A tyrosine on one of the target's strands sits where a loop, a strand and a helix of the starting binder converge. Polar side chains lie to one side of it and a patch of leucines to the other. The target is a DUF2116 family Zn-ribbon domain-containing protein from Hymenobacteraceae, possibly just one domain of it, and its partner is a 63-residue minibinder. Nothing here has been assayed: all structures and all effects on binding are a model's predictions.

Target sequence: METKGKHCGHCGEPLAGRADKKFCSDQCRARSGNQRKLQDRGERAMRDINLVLRRNRQILQRFSPEGKTTLRREALSLAGFDFRYLTHLYRTQKGNTYHFCYDYGYLLLPEEKVLIVNHQAYMER

Starting binder: DDNPAFGVVIFKKVGGKKVPIKAKAYTFKQVDEALAEGEKYQNKDYAYQLVPDDEIEKYKKQI

Modelled complex:
Amino acid sequence: METKGKHCGHCGEPLAGRADKKFCSDQCRARSGNQRKLQDRGERAMRDINLVLRRNRQILQRFSPEGKTTLRREALSLAGFDFRYLTHLYRTQKGNTYHFCYDYGYLLLPEEKVLIVNHQAYMER
Amino acid sequence: DDNPAFGVVIFKKVGGKKVPIKAKAYTFKQVDEALAEGEKYQNKDYAYQLVPDDEIEKYKKQI
């Protein structure tokens, strides 16, 4: 005979008693609440960071090549670029290091300038 | 130094796609020269793009 009762929202054990009972103990209730809070914050952080990375890429794309492909670093900041977030660093065999948000990135130049590049091979992975 | 720092690729726009037609590597001292070359091709029929130094040979093979 299959049980039609509810199961604990954390450990999955069958519940008995009132129809509105959701957890078998206060410990399971607390653990479930903590897990949901961590999951919700994690998912929100991922979405927020992805939005920043997307905006950074769009800013780089806007400046290259129809905009200024060489500009001062502060011009990116004034456009809303967030230098805390990138997808990766790309170091070539010649020792040049590029800072990328997906397929658009920049190379640091002297005098606080940047040179905006597109890395087509990133799109082919 | 004389080592390439980046490249410029010239594309011809064909049917909504970009086909590479020229690719050249440049040093840090040649930034203005590279941009001037690219600007010759900034119009409805052509485009240019700056690329990492190690992508130039890949584009040359497509030309």

That tyrosine is the target's Y98. Each variant is built on and compared with the reference, meaning the best design so far, which at first is the starting binder. Changes always name binder residues.

What happens with A5Q+K58E? The binder's A5, on its first strand, hydrogen-bonds through its backbone to target Y98, while K58, in its second helix, only grazes target A121.

Result: The variant is inferior by the score, and the model cannot place it with confidence. Glutamine may be awkward at position 5, or the new negative charge may be unwelcome near target E124, but the effects cannot be separated.

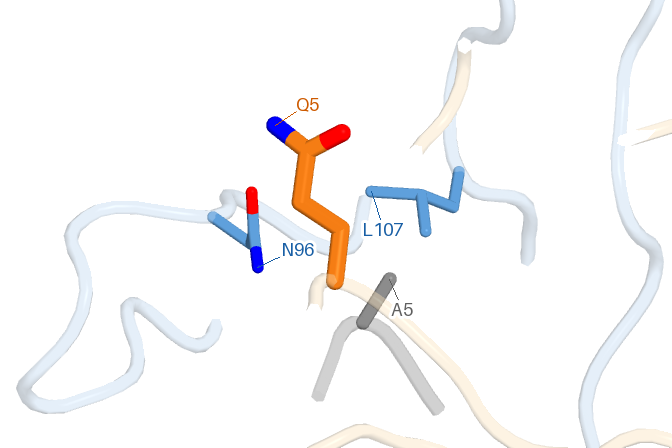
A5Q beside target N96 and L107, with the old side chain in gray, the new one in orange and target residues in blue. Each close-up shows one of several predicted models, with close polar atoms joined by dashes; the text goes by what most predictions agree on, which may be fewer bonds.

How does Y48D+Q49L compare? Both positions lie on the binder's third strand. Y48 brushes target P65 and T69, and Q49 hydrogen-bonds to target S64 and rests against N118.

Result: The score is about level, so the reference stays. The binder shifts, with D48 forming a salt bridge to target K68 and L49 finding no lasting partner. Binder L50 loses its backbone pairing with target N118, while F28 and V31 gain contacts with target P110 and L109. Gains and losses appear to cancel.

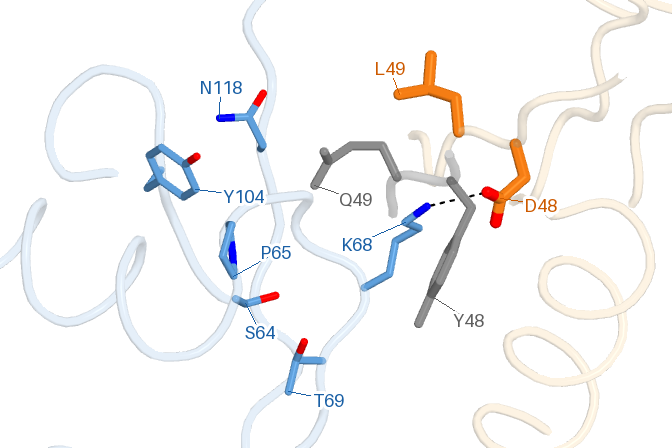
Y48D+Q49L with target S64, P65, K68, T69, Y104 and N118.

What about F28W+E55K? The binder's loop residue F28 lies against target L107 and L109. E55, in the second helix, packs against target H119 and hydrogen-bonds to it and to the backbone of Q120 and A121.

Result: This pair underperforms in silico and yields no reliable pose. Tryptophan may be too bulky for the leucine patch, or lysine may suit the surroundings of H119 poorly.

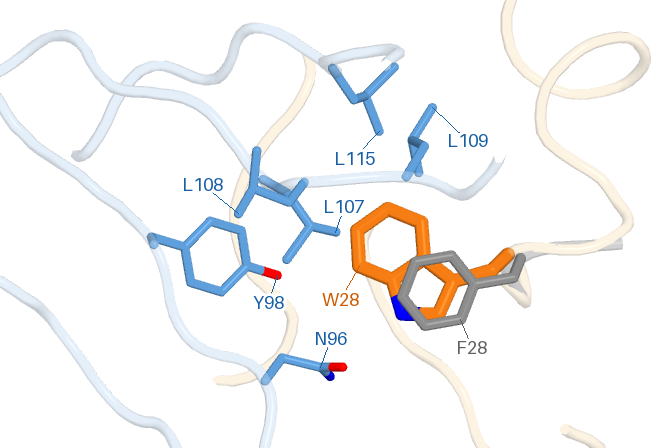
F28W, laid onto the reference pose, with target N96, Y98, L107, L108, L109 and L115.

Where does A5N+L50A lead? A5 offers its backbone bond to target Y98. L50, on the third strand, touches target L115 and V117 and pairs backbone to backbone with N118.

Result: The variant is superior by the score, and both changes enter the reference. N5 keeps the backbone bond and adds a hydrogen bond to target N96, while A50 retains the contacts that leucine made. Elsewhere, binder F6 reaches target L107, F28 reaches P110 and D53 gains a hydrogen bond to Y98, although P52 loses touch with V117. A short amide suits a polar neighbor, and a smaller residue at 50 may let the surfaces settle together, but neither change can claim the credit alone.

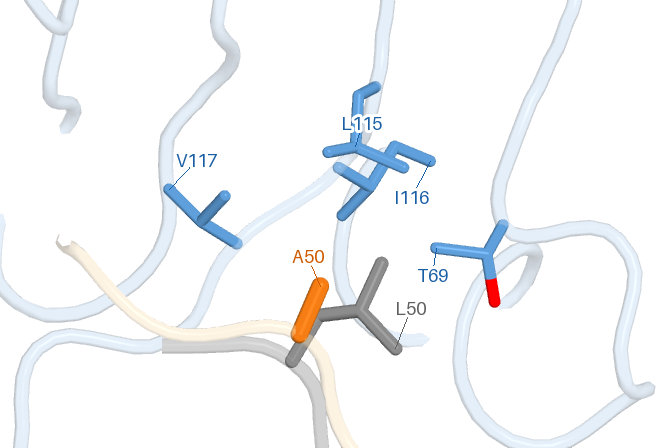
L50A with target T69, L115, I116 and V117.

Does D2N make a difference? D2 sits in the binder's opening loop and has no persistent contact with the target.

Result: The variant is essentially tied by the score and is not kept. N2 is just as detached, which probably explains why removing the charge matters so little.

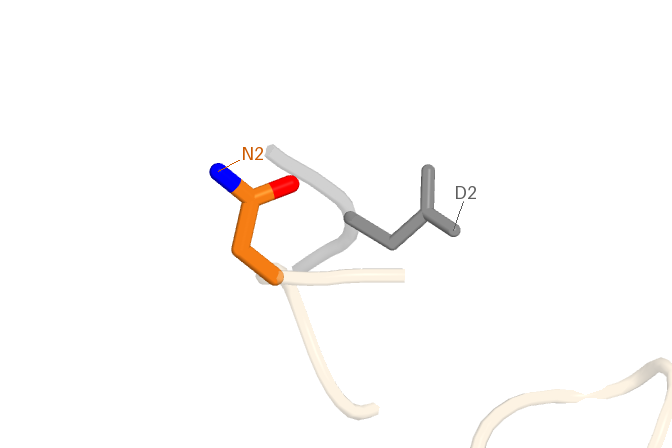
D2N, with no target residue near enough to be drawn.

What follows from L35F+D53V? L35, in the binder's first helix, leans on target T70. D53, in the second helix, hydrogen-bonds to target T92, N96 and Y98 and also lies against K94.

Result: The variant underperforms heavily in silico, with no trustworthy pose. Valine has no side-chain group to accept hydrogen bonds as aspartate does, a plausible cause, though the larger ring at 35 could contribute.

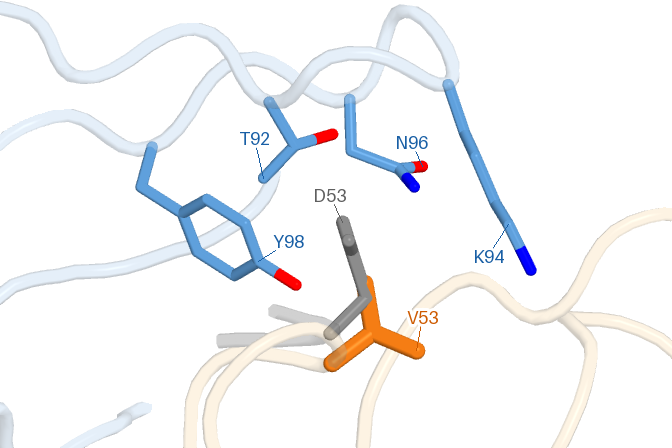
D53V with target T92, K94, N96 and Y98.

And if L35F comes with a different partner, as N5M+L35F? The binder's N5 bonds to target N96 and, through its backbone, to Y98, while L35 rests on target T70.

Result: This variant is far inferior by the score, and its placement is uncertain. Methionine gives up the amide that meets N96. Both variants carrying F35 fare badly, but each also removes a polar side chain, so the phenylalanine remains only a suspect.

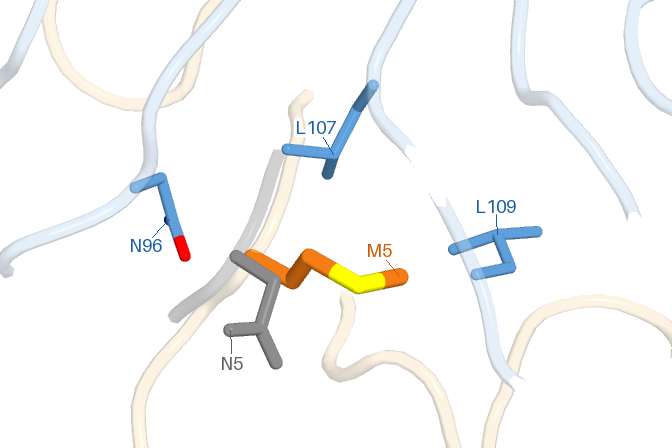
N5M with target N96, L107 and L109.

How does the binder respond to N5P+Y48W? N5 links its first strand to target N96 and Y98, and Y48 in this reference hydrogen-bonds to the backbone of target G67.

Result: It underperforms by a wide margin in silico, and no dependable pose emerges. Proline lacks both a side-chain amide and a backbone NH, and it often distorts strands. Tryptophan lacks the tyrosine's hydroxyl. Either change could be responsible.

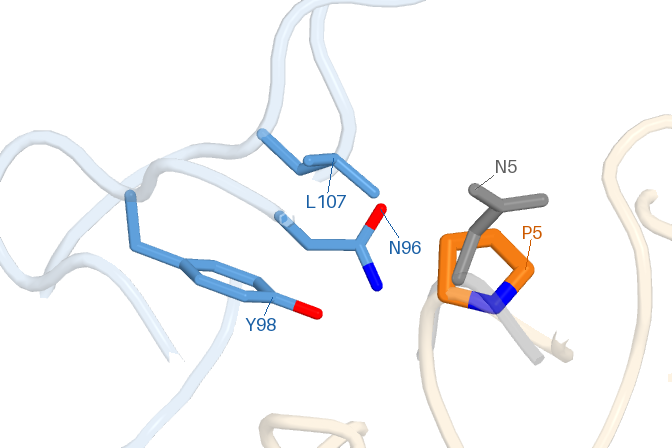
N5P with target N96, Y98 and L107.

What does D54A do by itself? D54, in the binder's second helix, hydrogen-bonds to target Y90 and sits against Y90 and T92.

Result: The variant is far inferior by the score, leaving the model unsure where it docks. With only one change, the loss belongs to this position. A carboxylate is a good partner for a tyrosine hydroxyl, and alanine's methyl group presumably cannot stand in for it.

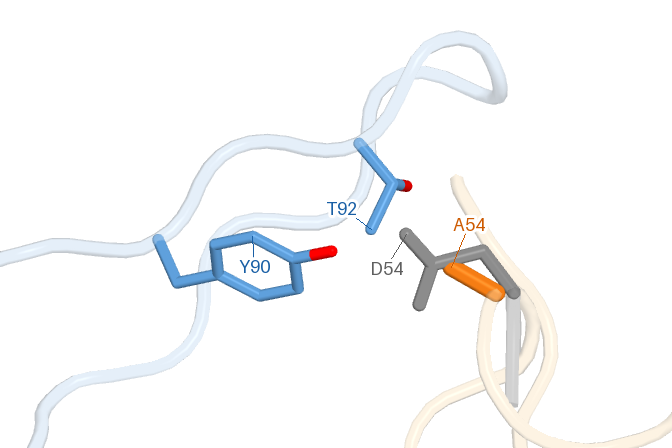
D54A, laid onto the reference pose, with target Y90 and T92.

What about the neighboring position, with D53Y? The binder's D53 nestles among target T92, K94, N96 and Y98, hydrogen-bonding to all but the lysine.

Result: In silico it underperforms severely, without a credible pose. Tyrosine can form hydrogen bonds, but its hydroxyl lies at the far end of a large ring. This spot seems to need a compact, charged acceptor, which would also fit the earlier outcome with valine.

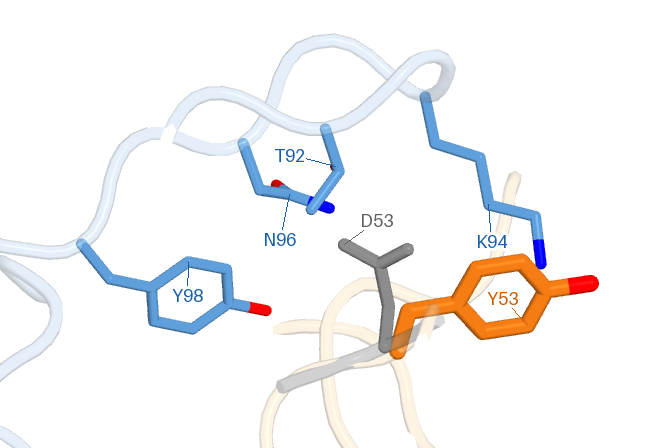
D53Y, laid onto the reference pose, with target T92, K94, N96 and Y98.

How does D2N+E55S fare? The binder's D2 remains away from the target, and E55 packs against target H119 and hydrogen-bonds to it.

Result: The variant is far superior by the score, and both changes are carried forward. N2 still has no steady partner, and S55 only skims H119. Binder F28 also loses its contact with target P110, and P52 loses one with Y90. Since D2N alone made little difference, E55S is the likely source of the gain, yet the contacts do not explain it. Perhaps a short neutral residue is easier to accommodate here than a long charged one.

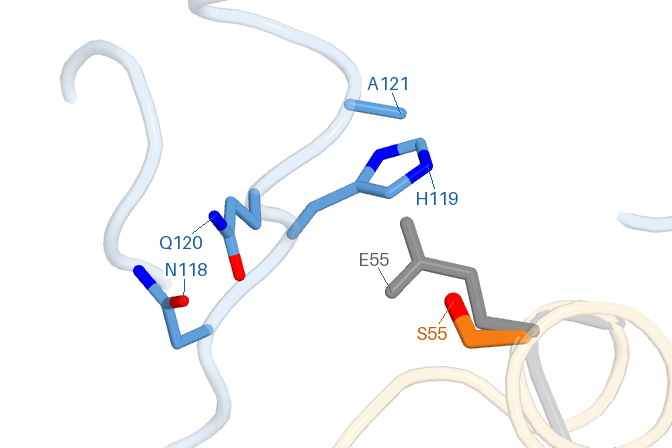
E55S with target N118, H119, Q120 and A121.

What comes of N5P+F28P? The binder's N5 still bonds to target N96 and Y98, and F28 covers target L107 and L109.

Result: The variant falls far below the reference by the score and cannot be positioned reliably. Proline at 5 again removes hydrogen-bonding groups, while proline at 28 offers less reach toward the leucines and constrains the loop. Their shares of the loss are unknown.

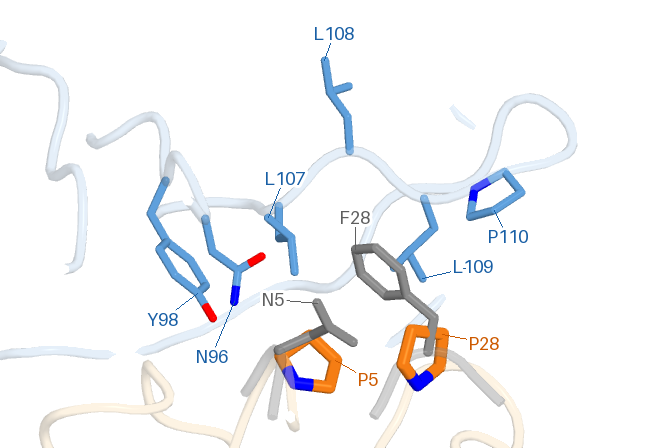
N5P+F28P with target N96, Y98, L107, L108, L109 and P110.

What is the effect of F6L+Q42R? F6, on the binder's first strand, contacts target L115, and the loop residue Q42 lies against target P65.

Result: The pair greatly underperforms in silico, with the binding arrangement unresolved. Leucine is hydrophobic but may not fill the space of a flat ring. Alternatively, a long positive arginine may sit badly by the target's loop, which carries K68.

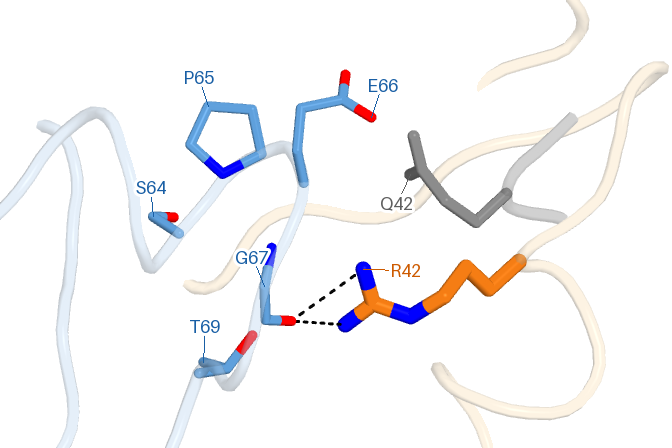
Q42R with target S64, P65, E66, G67 and T69.

How does V51W compare? V51, on the binder's third strand, makes only glancing contact with target V117 and N118.

Result: It is inferior by the score, and by a large margin. W51 merely brushes target Y98 and N118, and the binder moves. Its Q42 and Y48 pick up target K68 and F28 reaches P110, but L35 and Y48 let go of target T69, and Q49 no longer packs against N118. The bulky ring apparently displaces the binder while adding little contact of its own.

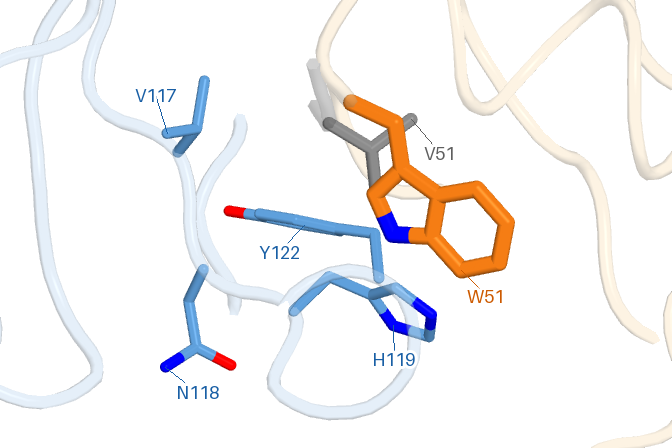
V51W with target V117, N118, H119 and Y122.

What happens under F6M+D53Y? The binder's F6 rests on target L115, and D53 bonds to target T92, N96 and Y98.

Result: The variant is much inferior by the score and has no convincing pose. D53Y alone caused a large drop on the previous reference, so this says little about methionine at 6, except that it does not rescue the design.

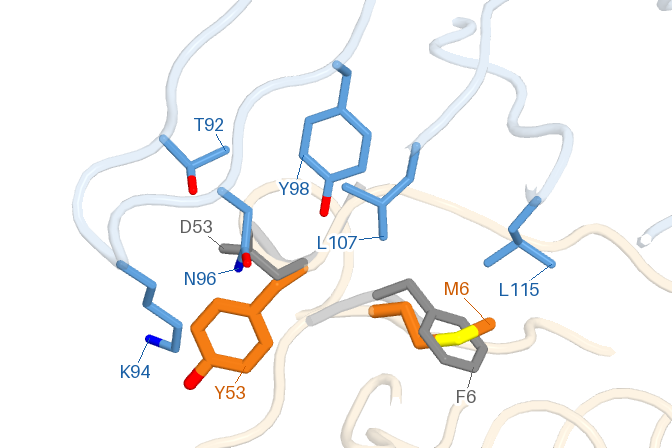
F6M+D53Y, laid onto the reference pose, with target T92, K94, N96, Y98, L107 and L115.

And with P52L+D53Y? P52, in the loop leading into the binder's second helix, packs against target Y98 and H119, next to D53 and its polar partners.

Result: This combination underperforms sharply in silico, and its docking is again uncertain. The tyrosine could account for that unaided. Leucine might also loosen a turn that proline stiffens, but its effect is not isolated.

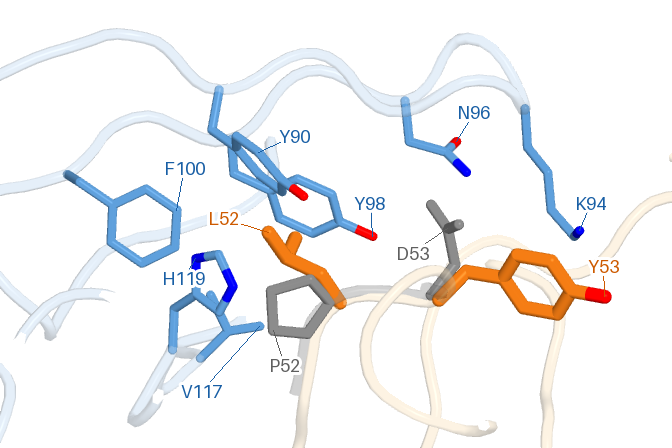
P52L+D53Y, laid onto the reference pose, with target Y90, K94, N96, Y98, F100, V117 and H119.

What does F28M bring? The binder's F28 presents its ring to target L107 and L109.

Result: The variant outperforms the reference in silico and replaces it. M28 keeps both leucine contacts and also reaches target P110. A flexible hydrophobic chain may follow this surface better than the rigid rings of phenylalanine, tryptophan or proline, though the last two were only tried alongside other changes.

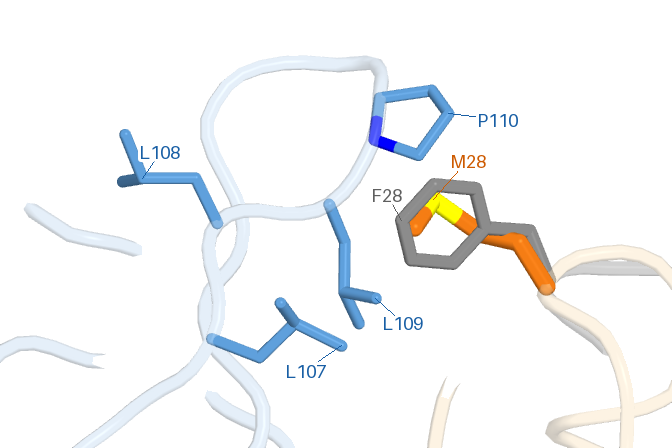
F28M with target L107, L108, L109 and P110.

This last variant is the best overall, carrying D2N+A5N+F28M+L50A+E55S. It is far superior to the starting binder by the score, and its interface is predicted with confidence.

Final binder: DNNPNFGVVIFKKVGGKKVPIKAKAYTMKQVDEALAEGEKYQNKDYAYQAVPDDSIEKYKKQI

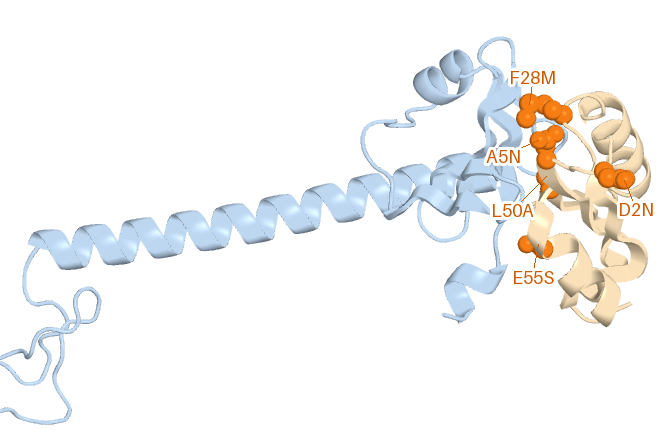
The final complex, with the target in pale blue, the binder in pale orange and the side chains that differ from the start as orange spheres.

For this target, the predictions favor short, acidic side chains at binder positions 53 and 54, the first facing target T92, N96 and Y98 and the second facing Y90. Asparagine at 5 extends this polar region to target N96 while keeping the backbone bond to Y98. On the leucine patch they favor methionine at 28, with binder F6 and V31 also covering target L107, L109 and L115. Alanine suffices at 50, where the backbone pairs with target N118, and a small serine is favored at 55. Binder P52 against target Y98, L35 and Y48 around T69, Q49 at S64 and a salt bridge from K58 to E124 round out the modelled interface, though none was tested alone.

The clearest things to avoid are tyrosine at 53, alanine at 54 and tryptophan at 51. Proline at 5 and phenylalanine at 35 are also doubtful, on evidence from paired changes only.